Scientist: The target is UPF0231 protein VSAL_I2591 from Aliivibrio salmonicida: MDYEFKKNTLDGTYHANFSMGHEAMGRWLVEDVAKDTELLAELYKQIAAVKNTQDEWKLSGKVMTLVLTDQEVIVQENALFENSEEEFEEDIHIYDDECISVCGLEDFETMLQSWEAFIRRF

The starting minibinder is: SALIVILREAFYFALRDPKGEIRRELERIRDDTIRAAENGEVEILLKNYKKLKEVEKKVAGSKRARRLLRLIKIVIRLIILKIRKANQ

Predicted starting complex, target first:
């Protein structure tokens, strides 16, 4: 997973460019984490708590849910957590490539550290 | 395709826990599924979707394994829908 962070100097908004297949992680980072230092602190606490365990930690947002484990981190749009497998033939909306992302826990932690360092400069 | 990248990542993590014959079966399903996704082979994708439902029963004692297999099934459904839409 590769990423680059930018600040739009005209409107002050933050943007993230993530490698193919990880756009949902970038969207979650910019929109849900943003500059929320309390959430960043909670994320670091939970990363430490799941290491070397079989525990999971879940953070449910309005649009996306984060699942944190010792091995992998998943970001997924809430609409994709449907109860019926038979909806396969029904109207599953075709979402953009920004609906799911999976990465390693170490890569996720490194990304958060890079994001925190980036937003701290501004 | 970004869905194929996501599919590869999900299989990578799904294969960390299972061992022995379950692992080898899942590896065969992964290879067959990724090839079918790259080639737009909907019938093979449907076949492997059904195989993953059966593997899910074999790993019922692992919450992580079930979650990752369910994620893979969702991604396969999205790939099939994308192929069908492209063929309209």
């Amino acid at each position: 997973m590769d990423y680059e962070f930018k600040k739009n100097t005209l409107d002050g908004t933050y943007h993230a460019n993530f490698s193919m297949g990880h756009e949902a992680m970038g969207r979650w980072l910019v929109e849900d984490v943003a500059k929320d230092t309390e959430l960043l602190a909670e994320l670091y606490k939970q990363i430490a708590a799941v290491k070397n365990t079989q525990d999971e930690w879940k953070l449910s947002g309005k649009v996306m849910t984060l699942v944190l484990t010792d091995q992998e981190v998943i970001v997924q749009e809430n609409a994709l957590f449907e109860n019926s497998e038979e909806e396969f033939e029904e109207d599953i909306h075709i979402y953009d490539d920004e609906c799911i992302s999976v990465c390693g826990l170490e890569d996720f932690e490194t990304m958060l550290q890079s994001w925190e360092a980036f937003i701290r400069r501004f | 395709s970004a869905l194929i990248v996501i599919l590869r990542e999900a299989f990578y993590f799904a294969l960390r826990d299972p061992k022995g014959e379950i692992r080898r079966e899942l590896e065969r399903i992964r290879d067959d599924t990724i090839r079918a996704a790259e080639n737009g082979e909907v019938e093979i994708l449907l076949k492997n979707y059904k195989k993953l439902k059966e593997v899910e029963k074999k790993v019922a004692g692992s919450k992580r394994a079930r979650r990752l297999l369910r994620l893979i099934k969702i991604v396969i459904r999205l790939i099939i829908l994308k192929i069908r839409k492209a063929n309209q």

Colleague: Every structure and binding outcome here is computed rather than measured.

Scientist: What does R16→S do?

Colleague: R16, in the binder's first helix, lies against the target's Q71 and hydrogen-bonds to it. The variant comes out slightly ahead in the prediction and becomes the baseline. Serine keeps the hydrogen bond, so a small polar side chain may be enough here.

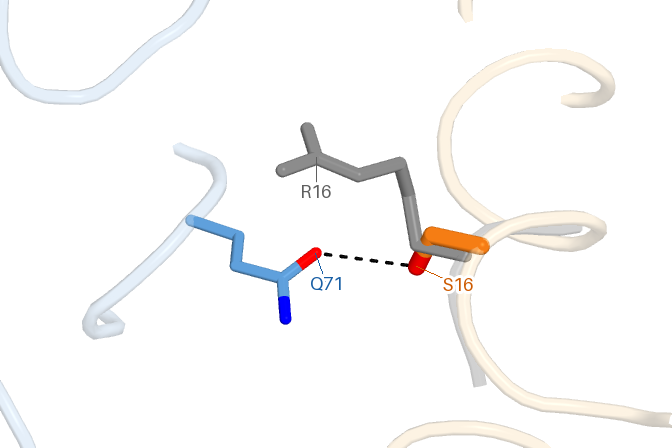
R16→S beside Q71, with the old side chain gray, the new one orange and the target residue blue. Here and below, any dashes link polar atoms that lie close in one sampled model; a bond that most other predictions lack is treated as absent in the text.

Scientist: And K73→R?

Colleague: K73, in the binder's fourth helix, forms a salt bridge with target E85. This variant falls far behind, so lysine stays. The complex cannot be modelled reliably, which leaves the cause unclear, but keeping the positive charge is evidently insufficient.

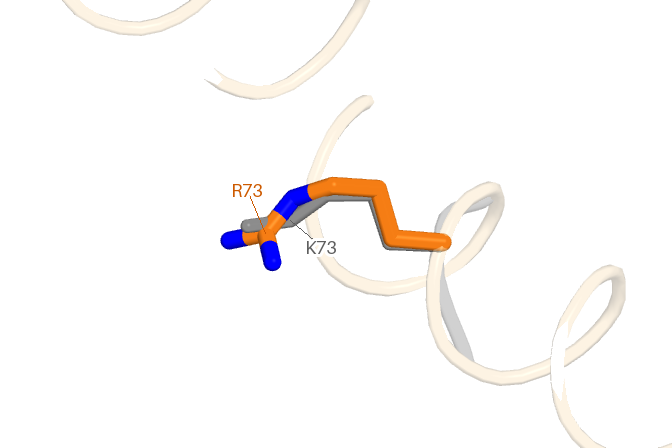
The K73→R swap on the binder.

Scientist: How about S1→I?

Colleague: S1, at the binder's tip, only grazes target M20. The prediction puts this swap behind, and it is dropped. Isoleucine settles against M20, but contacts shift elsewhere and binder K73 loses its bridge to E85. That loss may outweigh the added hydrophobic contact.

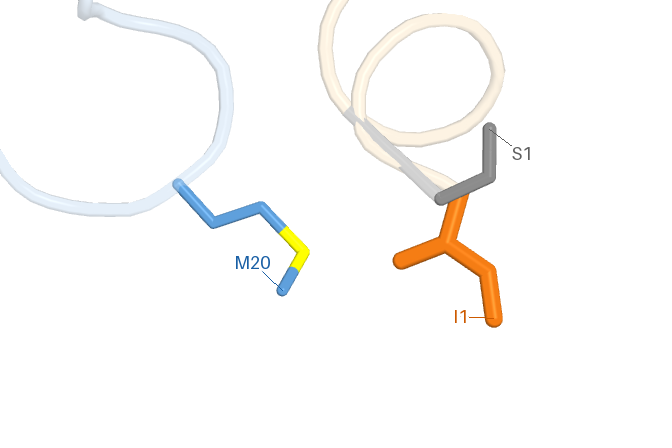
S1→I beside target M20.

Scientist: What happens with I6→V/I74→L?

Colleague: Binder I6, in helix 1, rests on target G21 and I100, while binder I74, in helix 4, meets target L80. The pair comes out far behind and is not kept. There is no dependable model of the complex, and this variant alone cannot say which swap is responsible.

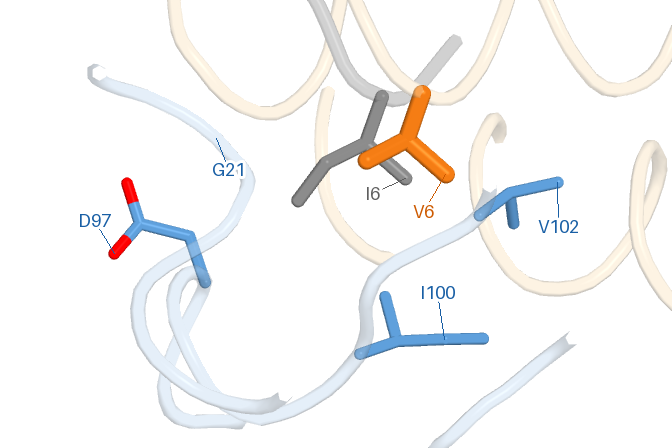
I6→V with target G21, D97, I100 and V102.

Scientist: What about K50→R?

Colleague: K50, in the binder's third helix, has no consistent partner on the target. The variant lands far behind, leaving the baseline unchanged. The binder's placement becomes uncertain, and the contacts offer no explanation.

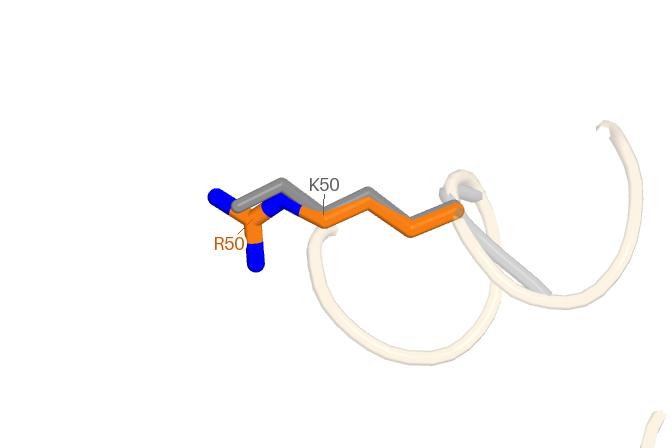
The K50→R swap on the binder.

Scientist: And K82→F?

Colleague: Binder K82, in helix 4, makes a salt bridge with target D97. Phenylalanine trails far behind in the prediction and is set aside. No reliable arrangement emerges, though trading a positive charge for a nonpolar ring beside an acidic loop is a plausible cost.

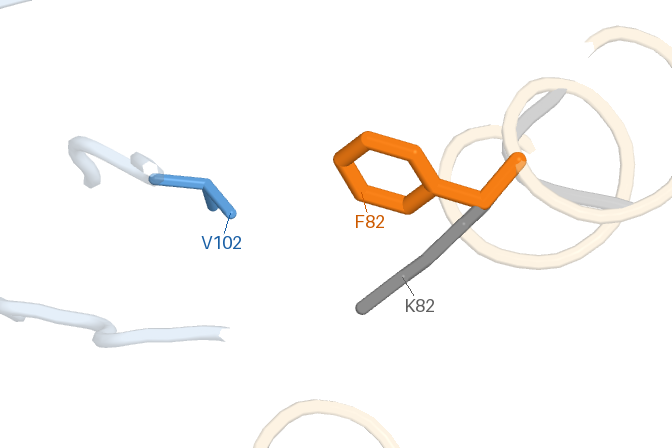
K82→F with target V102.

Scientist: How does L3→Y fare?

Colleague: Binder L3, in helix 1, just brushes target D97. Tyrosine comes out ahead and joins S16 in the baseline. It lies against target D97 and C99 and hydrogen-bonds to the backbone of D96. A ring tipped with a hydroxyl may suit this polar loop, at least in this version of the binder.

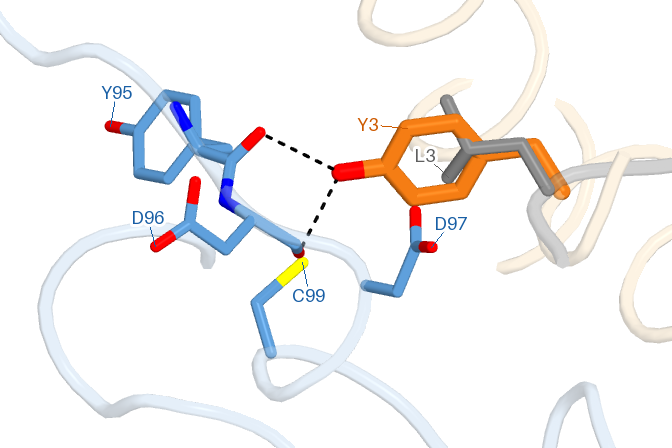
L3→Y with target Y95, D96, D97 and C99.

Scientist: What does K50→R do on this baseline?

Colleague: Here binder K50 lightly touches target E87. The prediction is about level, so lysine stays. Arginine only skims target E85 and E89, while contacts elsewhere are both gained and lost. Its earlier setback therefore seems to depend on context.

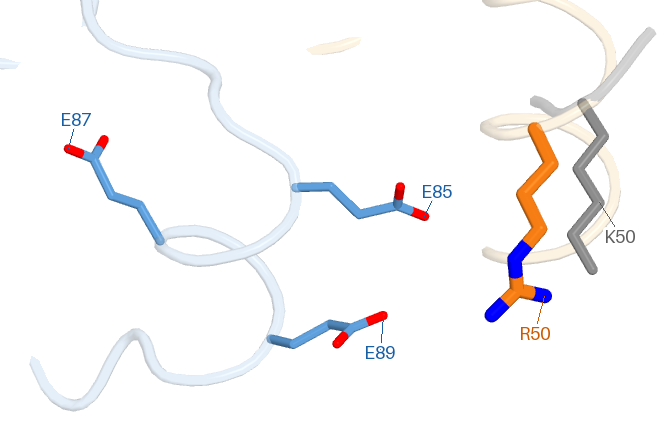
K50→R with target E85, E87 and E89.

Scientist: And S16→R/L68→R?

Colleague: Binder S16 hydrogen-bonds to target Q71, and binder L68, in helix 4, sits against target E72. Together the swaps come out ahead, and both are carried forward. R16 rests on Q71, while R68 hydrogen-bonds to Q71 and forms a salt bridge with E72. Binder R64 gives up those two partners and bonds to target Q54. A positive side chain probably suits E72 better than leucine does, although this comparison cannot divide the credit.

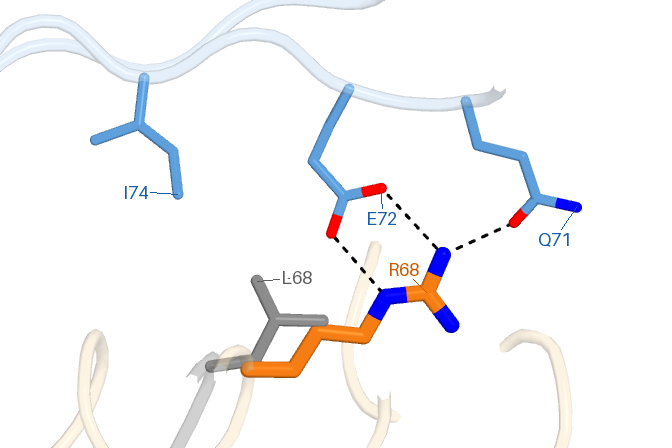
L68→R with target Q71, E72 and I74.

Scientist: What about I80→V?

Colleague: In this baseline, binder I80 in helix 4 makes no lasting contact with the target. The result is essentially a tie, and isoleucine remains. Valine meets target F88, and binder R77 pairs with target E90, but these additions bring no predicted advantage.

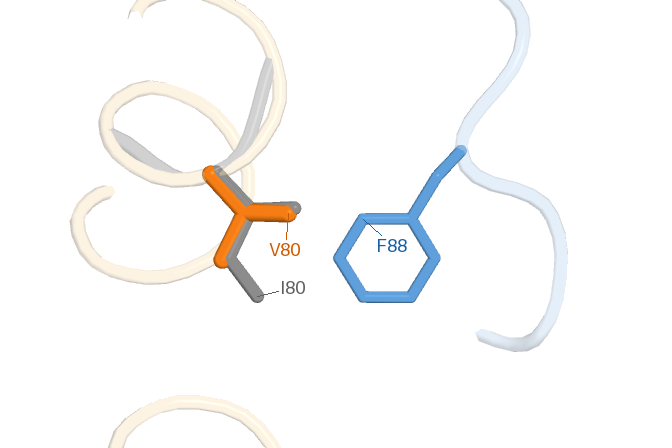
I80→V beside target F88.

Scientist: How does Y3→L/R77→K compare?

Colleague: Binder Y3 now touches target C99 and hydrogen-bonds to the backbone of I94. Binder R77, in helix 4, leans on target F88. The variant draws level with the baseline and is not adopted. Leucine makes only glancing contacts, while lysine keeps F88 and bonds to the target backbone at S84 and E87. The swaps could offset each other, or both could matter little.

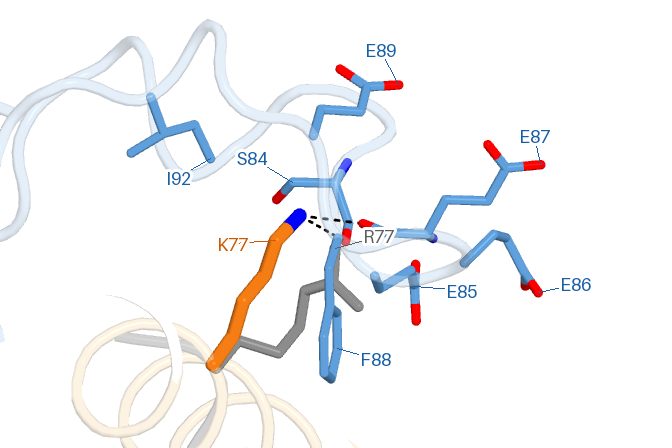
R77→K with target residues including S84, E87 and F88.

Scientist: And K85→R?

Colleague: Binder K85, near the end of helix 4, lies across target I94 and Y95. The prediction hardly moves, so the baseline stands. Arginine instead contacts target H93 and bonds to the backbone of E90, apparently exchanging one hold on this region for a comparable one.

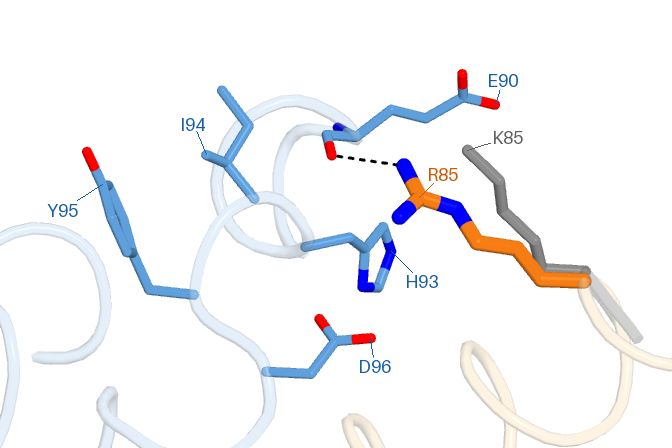
K85→R with target E90, H93, I94, Y95 and D96.

Scientist: What comes of I6→V/R77→K?

Colleague: Binder I6 touches target G21 and I100, and binder R77 touches target F88. This pair is neither ahead nor behind, and neither swap is kept. The shorter valine retains only G21, while lysine lies along target E87 to E89 and bonds to the backbone at N83 and E86. Valine's tolerance here casts suspicion on I74→L in the earlier pair, though the backgrounds differ.

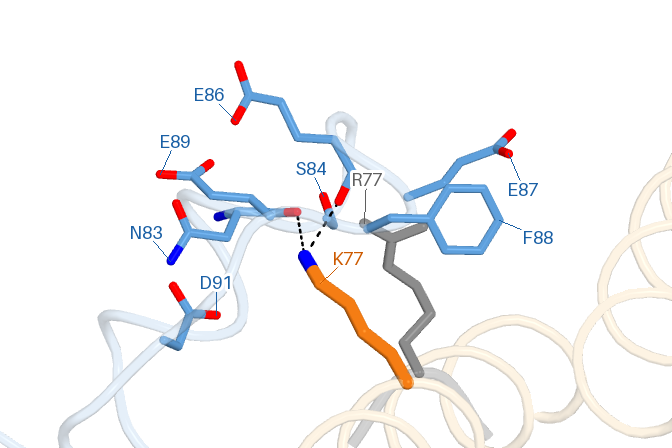
R77→K with target residues including N83, E86, E87, F88 and E89.

Scientist: What about Y3→L alone?

Colleague: Binder Y3 has its contact with target C99 and its bond to the I94 backbone. Leucine comes out about even, and tyrosine stays. Leucine holds no steady contact, so tyrosine's earlier advantage seems to fade once the binder carries R16 and R68.

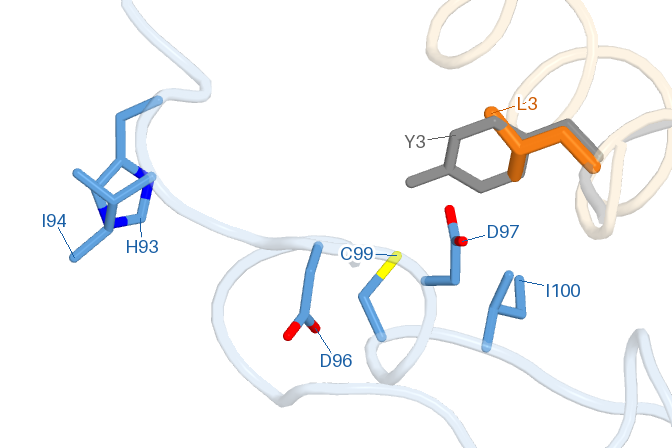
Y3→L with target residues including I94, D96, D97 and C99.

Scientist: Which design is best overall?

Colleague: The baseline that took in S16→R/L68→R: SAYIVILREAFYFALRDPKGEIRRELERIRDDTIRAAENGEVEILLKNYKKLKEVEKKVAGSKRARRRLRLIKIVIRLIILKIRKANQ

It comes out far ahead of the start in the prediction, with a confidently modelled interface. Position 16 is back to arginine, so only L3→Y and L68→R distinguish it. Since restoring L3 changes little, L68→R appears able to supply most of that advantage.

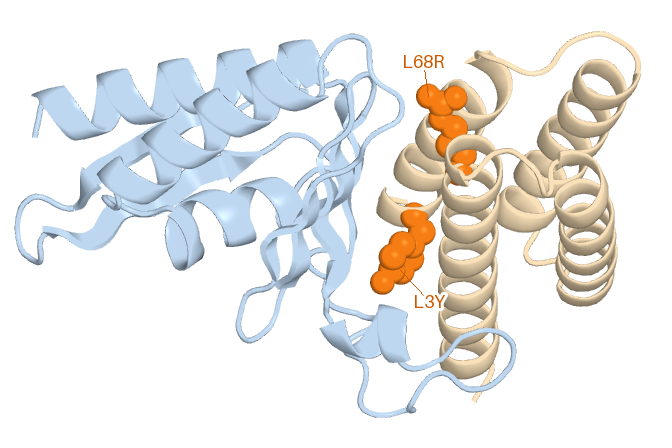
The whole complex, with the target pale blue, the binder pale orange and the side chains changed by L3→Y/L68→R as orange spheres.

Scientist: So what does this target want from a binder?

Colleague: The predictions favor a hydrophobic center bordered by positive charge. In helix 1, binder V5 and I6 cover target M20, G21 and I100, and the aromatic F13 lies on the target strand from V102 to G104. In helix 4, binder L71, L78 and L81 cover target I74, L80, I94, C99, I100 and V102. Most of these roles rest on modelled contacts alone.

At the acidic rim, the predictions favor arginine at binder position 68, facing target Q71 and E72. Binder R64 and R67 pair with nearby acids, and binder K53 and K73 with target E85. Tyrosine at binder position 3 helps in some contexts, while positions 77, 80 and 85 tolerate the similar side chains tried.

The predictions disfavor isoleucine at binder position 1, arginine at 73, phenylalanine at 82 and the I6→V/I74→L pair, and arginine at 50 is at best neutral. Even a swap that preserves charge or hydrophobicity can carry a large predicted cost.